Wiki notes: a nanobody against a Planctomycetia DUF1499 domain

The nanobody covers a patch where a helix of the target runs beside a strand, with a short loop at the strand's end. The patch is mostly acidic, broken by a few greasy side chains. The target is a DUF1499 domain-containing protein from Planctomycetia. Everything here, structures and outcomes alike, was computed by a structure prediction model, and none of it has been tested at the bench.

Target sequence: MAFGFPAFHTERYTLWEAHLDAHELAVEAILALRWTITDESDDTIRASTGISLWSWGERVTVRFRTGKTLIITSRCAIPTQCFDWGKNRSNVNAFLNRLEKLSSPADRDLR

Starting nanobody: QVQLQESGGGLVQPGGSLRLSCAASGTTVSSVSMGWYRQAPGKERELVASIFSYGNKYYAESVEGRFTISRDNVKNTLYLQMNSLKPEDTAMYYCRDRRHRSWGQGTQVTVSS

Here is the predicted structure of the unmutated complex.
Amino acid sequence: MAFGFPAFHTERYTLWEAHLDAHELAVEAILALRWTITDESDDTIRASTGISLWSWGERVTVRFRTGKTLIITSRCAIPTQCFDWGKNRSNVNAFLNRLEKLSSPADRDLR
Amino acid sequence: QVQLQESGGGLVQPGGSLRLSCAASGTTVSSVSMGWYRQAPGKERELVASIFSYGNKYYAESVEGRFTISRDNVKNTLYLQMNSLKPEDTAMYYCRDRRHRSWGQGTQVTVSS
């Protein structure tokens, strides 16, 4: 484990499917990853990834913009004790991969 | 103005079943994301099950396979069918309309010998 800066990773993503609700899909993706939603508003969702042996956890923020664009940021919960900067990038990638999977009709994860 | 009224809680033996109901007004249960949450004494409120406007469902790991979320669009009511109840399921159960961030008043479920 190593301390590093930046203690976060941010990506922009635009949902291609016009009929899908980006906010609801983001909630479903967060829940499927077993993250805990800590706050929710019209334009923002905040979640926690939880604590592990090597991490005090990360805080994930999803912000919704016009044009079905969202901005996801994963940031160490304790910035001075961020042990792996790659974990924030991994969290963002996991979220985006899950979001993309949930937006596909052939691969929806429900009965 | 959204109003949510939970009912169907009670005292039940381990292994028993209950069906919770959440009657809604000021919102349409089929057009919004709805959820059931629970809070045990001394613990934080936790999500138990959710149904999204597009029909997908989510269950917490602790209840998957035992609980079923559903809705009745005619009665504008959200349900939680709770089977194989365990003492750990003892909590106050709350209905939520996630779009309007509205909560019900809660219904107590107690699972005890």

Numbering is sequential along each chain, not an antibody scheme. In the starting design, the middle of the binder met the helix: Phe52 lay against target Val27 and Glu28, Ser53 hydrogen-bonded to target Glu24 through both backbone and side chain, and Tyr54 reached target Glu24, Leu25 and Glu28. Tyr58 sat on target Leu31 and hydrogen-bonded to target Arg34. In CDR3, three arginines faced acids: Arg98 paired with target Glu40, Arg99 with target Asp21 and Arg101 with target Asp42. Each candidate below was built on the best design so far.

The opening candidate carried p.Tyr54Phe + p.Lys57Trp + p.Arg101His. It was predicted to impair binding severely, and the starting design stayed in place. Tyr54 had hydrogen-bonded to the backbone of target Glu24 and to the side chain of target Glu28. Phenylalanine has no hydroxyl to do this, which may have contributed, but the variant's placement was too uncertain to read, and three swaps came together.

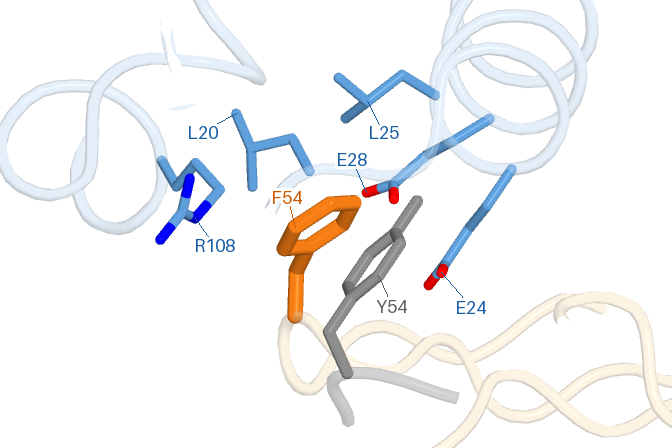
Close-up of p.Tyr54Phe near target Glu24, Leu25 and Glu28, with the old side chain gray, the new one orange and the target's residues blue. Throughout, dashed lines are the polar contacts of just the one model drawn; some don't hold up in repeat predictions, and the text doesn't count them.

Next came p.Ser33Glu + p.Tyr58Gln + p.Arg96Met, a combination also predicted to impair binding by a wide margin, so nothing was carried forward. Ser33 had rested against target Glu24 and hydrogen-bonded to it through its backbone. A glutamate there probably brought like charges together, though the shares of the three swaps cannot be separated.

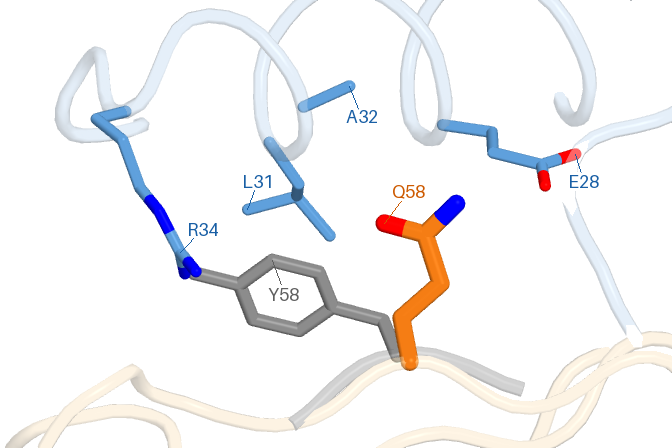
Close-up of p.Tyr58Gln laid onto the earlier design's pose, with target Leu31 and Arg34.

A candidate with p.Val32Ile + p.Phe52Ile followed, and a large loss of binding was predicted. The starting design remained the best. Phe52 had covered target Val27 and Glu28, while Val32 only grazed target Glu24. Isoleucine is greasy but lacks the flat ring, a possible reason for the loss. No reliable pose was available to check it.

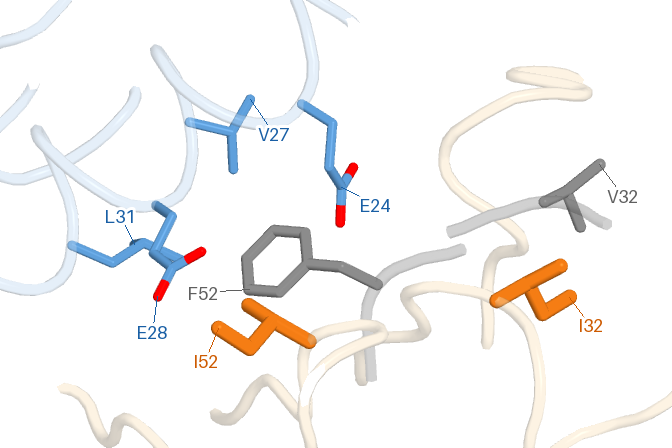
Close-up of p.Phe52Ile and p.Val32Ile, with target Glu24, Val27, Glu28 and Leu31.

The single swap p.Arg101Phe was predicted to impair binding, plainly rather than drastically, and was dropped. Arg101 had formed a salt bridge with target Asp42. Phenylalanine carries no charge, so losing that pairing is the likeliest cause, although the new side chain could not be placed with confidence.

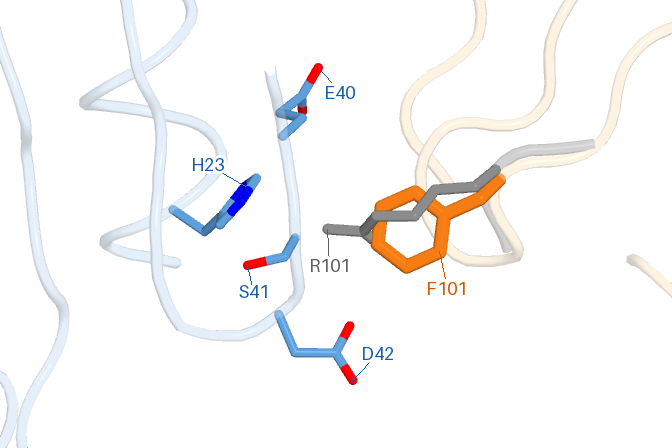
Close-up of p.Arg101Phe laid onto the earlier design's pose, with target Glu40, Ser41 and Asp42.

With p.Tyr58Asn + p.Arg101Leu, binding was again predicted to be impaired, and the best design so far did not change. Asn58 still touched target Leu31 but lost the hydrogen bond to target Arg34, and Leu101 made no lasting contact where Arg101 had paired with target Asp42. The lost charge pairing probably mattered, but the two swaps were not tested apart.

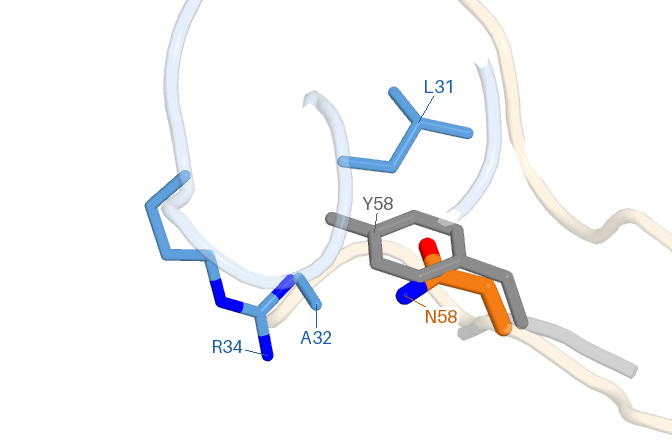
Close-up of p.Tyr58Asn, with target Leu31 and Arg34.

The candidate p.Ser53His + p.Tyr59Ser was predicted to impair binding strongly and was set aside. Ser53 had held target Glu24 through two hydrogen bonds, and Tyr59 had used its backbone to bond target Arg34. Histidine is much bulkier than serine and may not have fitted, but the predicted pose was too unsure to show it.

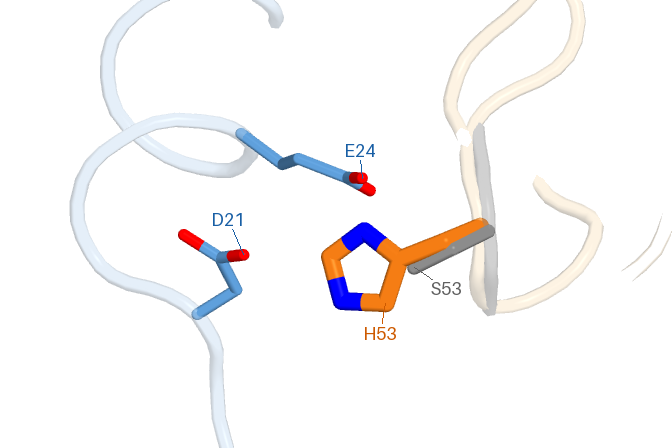
Close-up of p.Ser53His laid onto the earlier design's pose, with target Asp21 and Glu24.

Three neighbouring swaps, p.Phe52Tyr + p.Ser53Ile + p.Lys57Thr, were then predicted to impair binding heavily, leaving the starting design as the reference. Isoleucine cannot replace the side-chain hydrogen bond from Ser53 to target Glu24, which may explain part of the loss. Lys57 had no steady contact to lose, and the effect of Tyr52 cannot be told from this set.

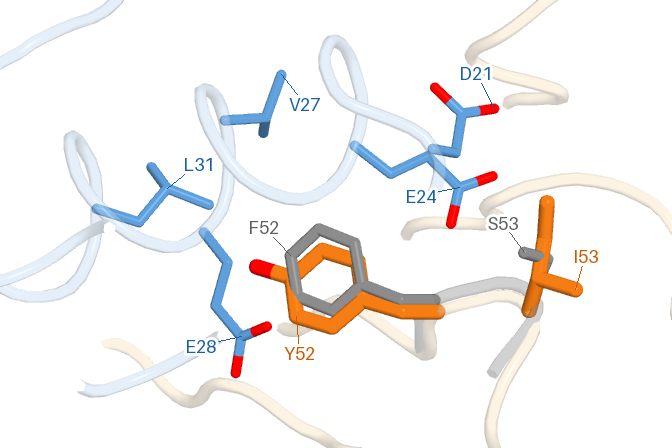
Close-up of p.Phe52Tyr and p.Ser53Ile laid onto the earlier design's pose, with target Glu24, Val27 and Glu28.

In p.Asn56Ser + p.Lys57Gly + p.Arg98Phe, the predicted effect was to impair binding to a plain degree, and none of the swaps was kept. Asn56 had hydrogen-bonded to target Glu28, and Arg98 had formed a salt bridge with target Glu40. An uncharged phenylalanine could not keep that salt bridge, a plausible cause in a variant whose pose was unclear.

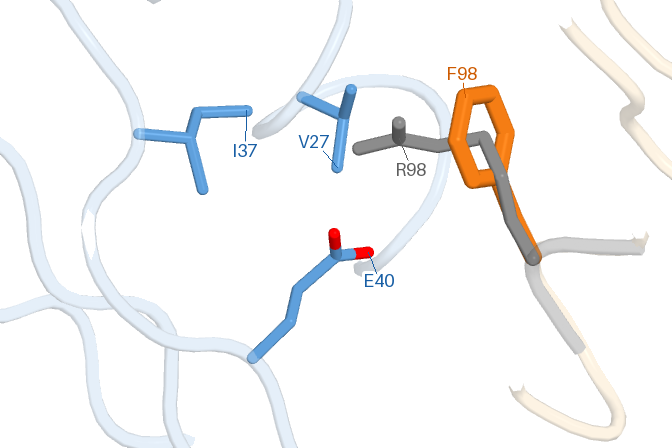
Close-up of p.Arg98Phe laid onto the earlier design's pose, with target Val27, Ile37 and Glu40.

The candidate p.Tyr58His + p.Arg98Ser was predicted to improve binding, and both swaps were carried forward. The contacts do not explain this. His58 kept its place on target Leu31 but lost the hydrogen bond to target Arg34, and Ser98 gave up the salt bridge with target Glu40 without gaining a steady contact.

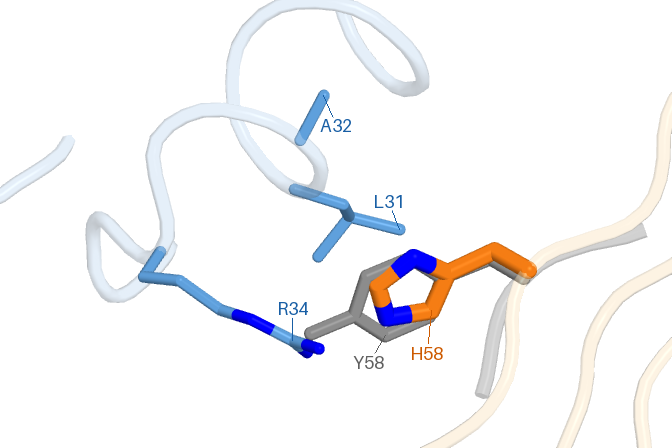
Close-up of p.Tyr58His, with target Leu31 and Arg34.

On this new best design, p.Phe52Met alone was predicted to impair binding, so Phe52 stayed. Met52 still touched target Glu28 but no longer target Val27. The whole pose shifted: Tyr37 gained contacts with target Ile37, Thr38 and Glu40, while Tyr54 lost its bond to the backbone of target Glu24 and its contact with target Leu25. Methionine, without an aromatic ring, probably covered the helix less well.

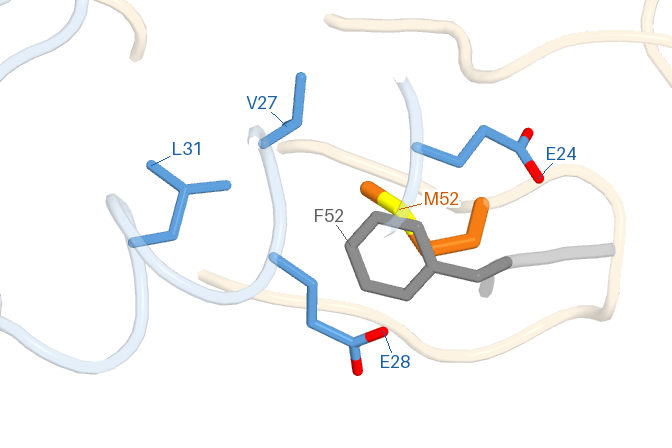
Close-up of p.Phe52Met, with target Glu24, Val27, Glu28 and Leu31.

Restoring the original arginine with p.Ser98Arg, while His58 stayed, was predicted to impair binding severely, and Ser98 was retained. The variant was the starting design plus p.Tyr58His alone, so the arginine did not suit the background with histidine at 58. The contacts offer no reason, since Ser98 had none to lose and Arg98 was not placed reliably.

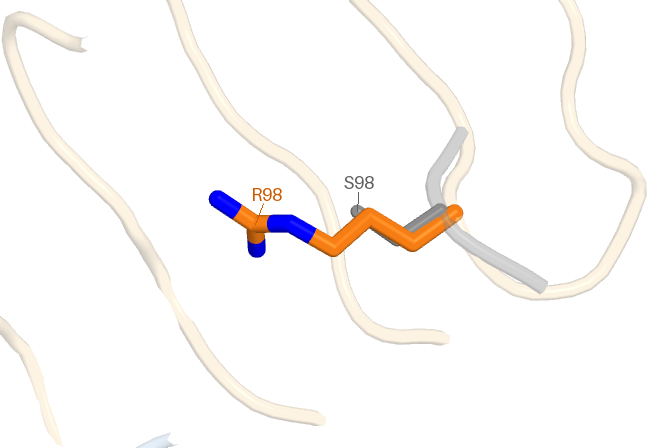
Close-up of p.Ser98Arg laid onto the earlier design's pose, with no target residue close enough to be drawn.

The pair p.Val32Asn + p.Asn56Gly was predicted to impair binding by a large margin and went no further. Asn56 had touched target Glu28 and hydrogen-bonded to it. Glycine has no side chain for either job, a likely part of the problem, though Asn32 changed at the same time and the pose was doubtful.

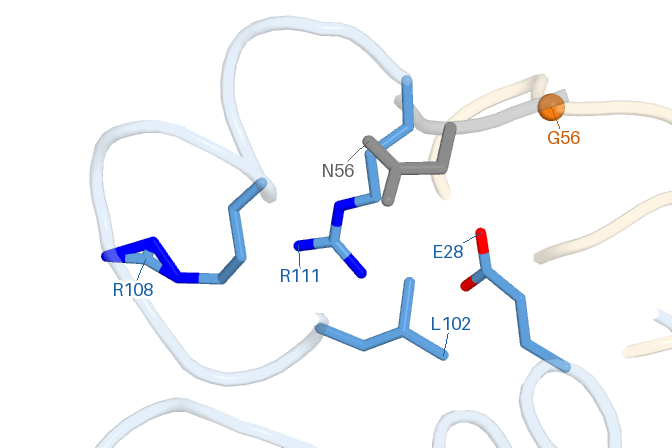
Close-up of p.Asn56Gly, with target Glu28, Arg108 and Arg111.

For p.Ser53Arg + p.Tyr54Pro + p.Lys57Ser, the prediction was again that binding would be strongly impaired, and the best design so far was unchanged. Proline offers neither the ring nor the hydroxyl with which Tyr54 met target Glu24, Leu25 and Glu28. That may be the main loss, but Ser53, which bonded target Glu24, was replaced too.

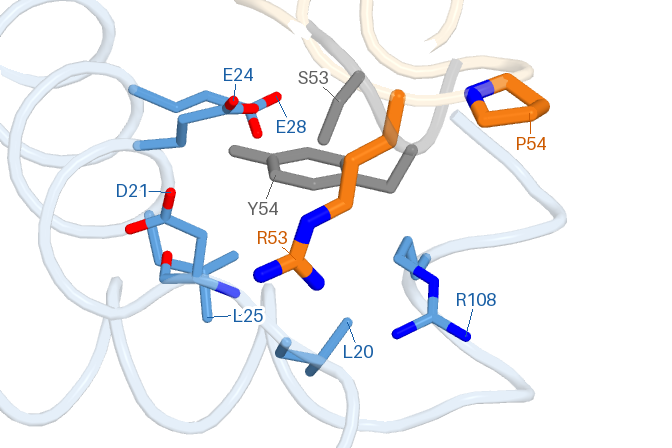
Close-up of p.Ser53Arg and p.Tyr54Pro laid onto the earlier design's pose, with target Glu24, Leu25 and Glu28.

The lone swap p.Tyr54Gly was predicted to impair binding severely and was rejected. Here the loss belongs to position 54 alone. Glycine removes the entire side chain that had touched target Glu24 and Leu25 and hydrogen-bonded to target Glu28, which is probably why so much was lost.

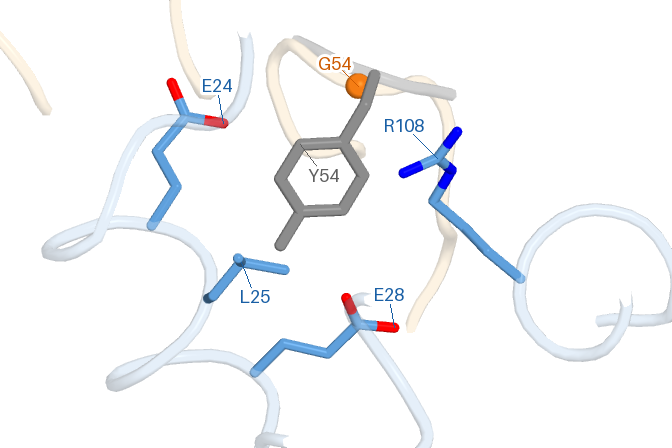
Close-up of p.Tyr54Gly laid onto the earlier design's pose, with target Glu24, Leu25 and Glu28.

With p.Ser53Pro + p.Tyr54Arg + p.Arg101Lys, binding was predicted to be greatly impaired, and all three swaps were discarded. Lys101 kept the positive charge that had faced target Asp42, so the trouble may have come more from losing the serine hydroxyl and the tyrosine ring near target Glu24. No dependable pose was available to settle it.

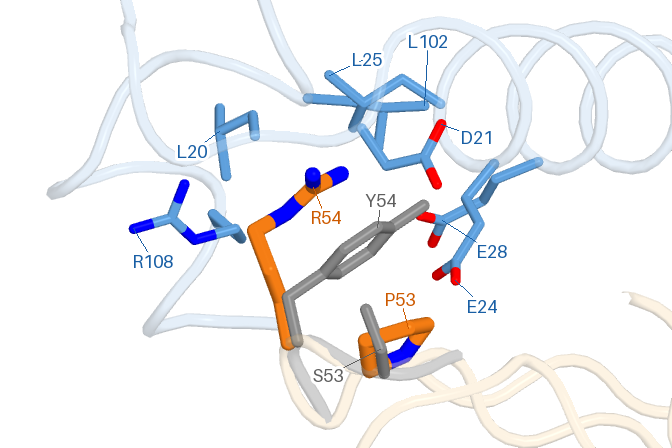
Close-up of p.Ser53Pro and p.Tyr54Arg laid onto the earlier design's pose, with target Glu24, Leu25 and Glu28.

The set p.His58Tyr + p.Arg96Tyr + p.Arg101Phe was predicted to improve binding, and all three swaps were adopted. Tyr58 kept the contact with target Leu31, Tyr96 newly touched target Glu40, and Phe101 gave up the salt bridge with target Asp42 to lie against target His23, Ser41 and Asp42. The pose shifted, and Tyr37 reached target Ile37 and Glu40. More aromatic surface in CDR3 may have helped, but the set does not credit any one swap.

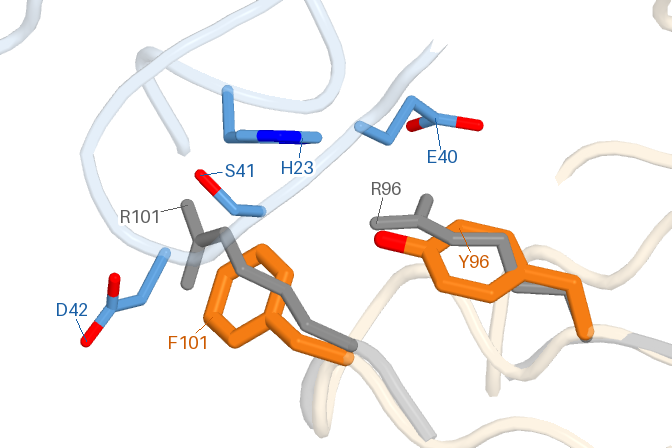
Close-up of p.Arg96Tyr and p.Arg101Phe, with the old binder laid onto the new pose and target His23, Glu40, Ser41 and Asp42 drawn.

Replacing one side chain through p.Asn56Trp was predicted to leave binding about the same, and Asn56 was kept. In the shifted pose, Asn56 only grazed target Arg111, and Trp56 found no steady contact. Phe52 gained target Leu31, while Ser53 lost its backbone bond to target Glu24 and Ser98 its bond to target Glu40. These changes may have offset one another.

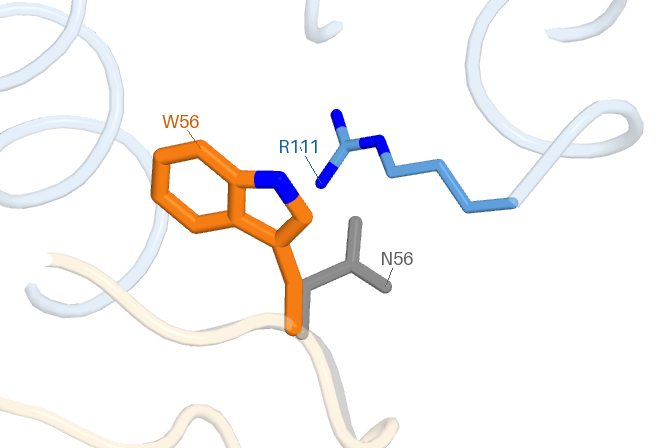
Close-up of p.Asn56Trp, with target Arg111.

The swap p.Ser98Arg, now with Tyr58, Tyr96 and Phe101 in place, was predicted to improve binding and was carried forward. Ser98 had hydrogen-bonded to target Glu40. Arg98 formed a salt bridge with it and also touched target Val27. Opposite charges probably account for the gain, although the same swap had failed in the earlier background.

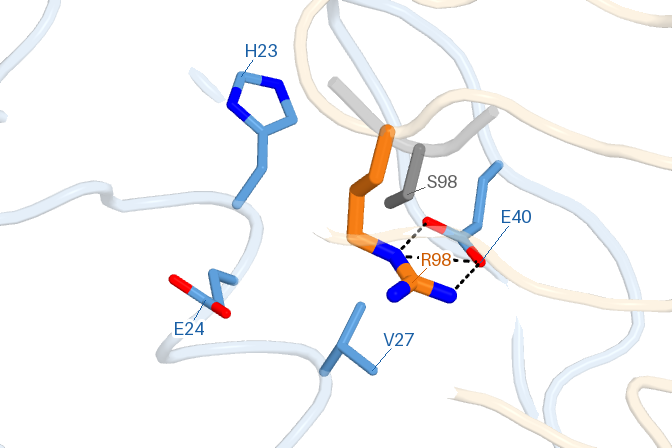
Close-up of p.Ser98Arg, with target Val27 and Glu40.

A candidate with p.Ser50Asp + p.Phe52Met was predicted to impair binding severely, and neither swap was kept. Met52 held only target Glu28, where Phe52 had also covered target Glu24 and Val27. Asp50 lay against target Leu31, a poor match for a charged side chain and a possible cause. The pose moved again, and Tyr37 lost target Ile37 and Glu40.

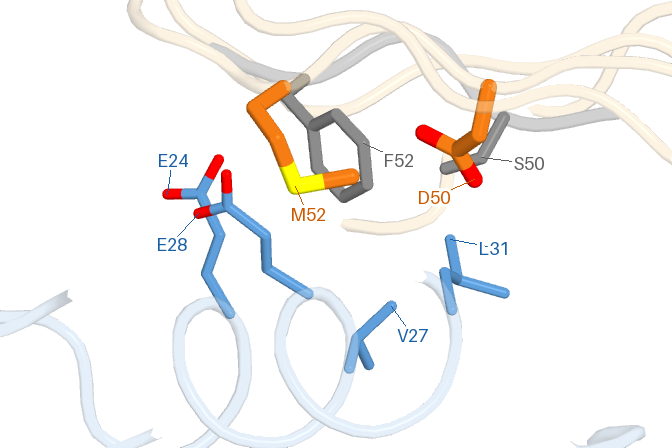
Close-up of p.Ser50Asp and p.Phe52Met, with target Glu24, Val27, Glu28 and Leu31.

The best design overall was therefore the one reached with p.Ser98Arg. Since positions 58 and 98 had returned to their original residues, it differed from the start only by p.Arg96Tyr + p.Arg101Phe, and its predicted improvement over the start was large.

Final nanobody: QVQLQESGGGLVQPGGSLRLSCAASGTTVSSVSMGWYRQAPGKERELVASIFSYGNKYYAESVEGRFTISRDNVKNTLYLQMNSLKPEDTAMYYCYDRRHFSWGQGTQVTVSS

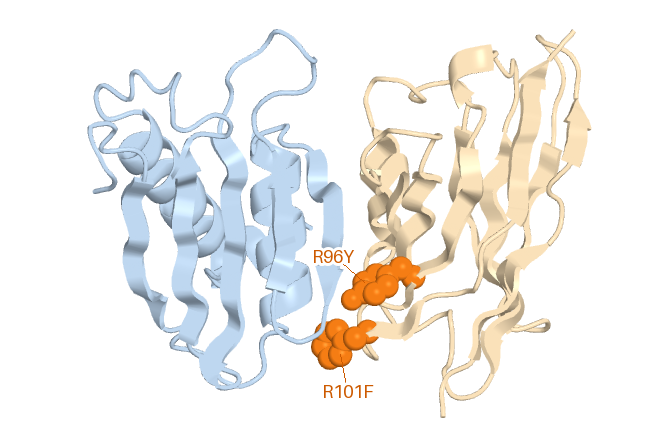
The whole final complex, with the target pale blue, the binder pale orange and the side chains that differ from the start shown as orange spheres.

What this target wants, as far as the predictions go, is an aromatic centre on the helix with matched charge beside it. They favor phenylalanine at 52, over target Glu24, Val27 and Glu28. Methionine alone was worse there, and isoleucine and tyrosine failed only in combinations. They favor tyrosine at 54 more firmly, since glycine alone was very costly. Serine at 53, bonded to target Glu24, looks worth keeping, but every replacement there came with other swaps.

In CDR3, Phe101 was unfavorable alone in the starting design, yet the final design is that same variant plus Tyr96. The predictions therefore favor the aromatic pair, not Phe101 by itself. Arginine at 98 suits target Glu40 in that setting, but not when histidine sat at 58 without the pair. Position 58 is less settled: tyrosine on target Leu31 serves the final design, and histidine was tolerated only beside Ser98. At 56, tryptophan changed little, so this position seems to matter less in the final pose.

The predictions advise against trimming Tyr54, and against giving up the ring at 52. They also caution against adding acids near target Glu24 or Leu31, though both acidic swaps were tested only in company.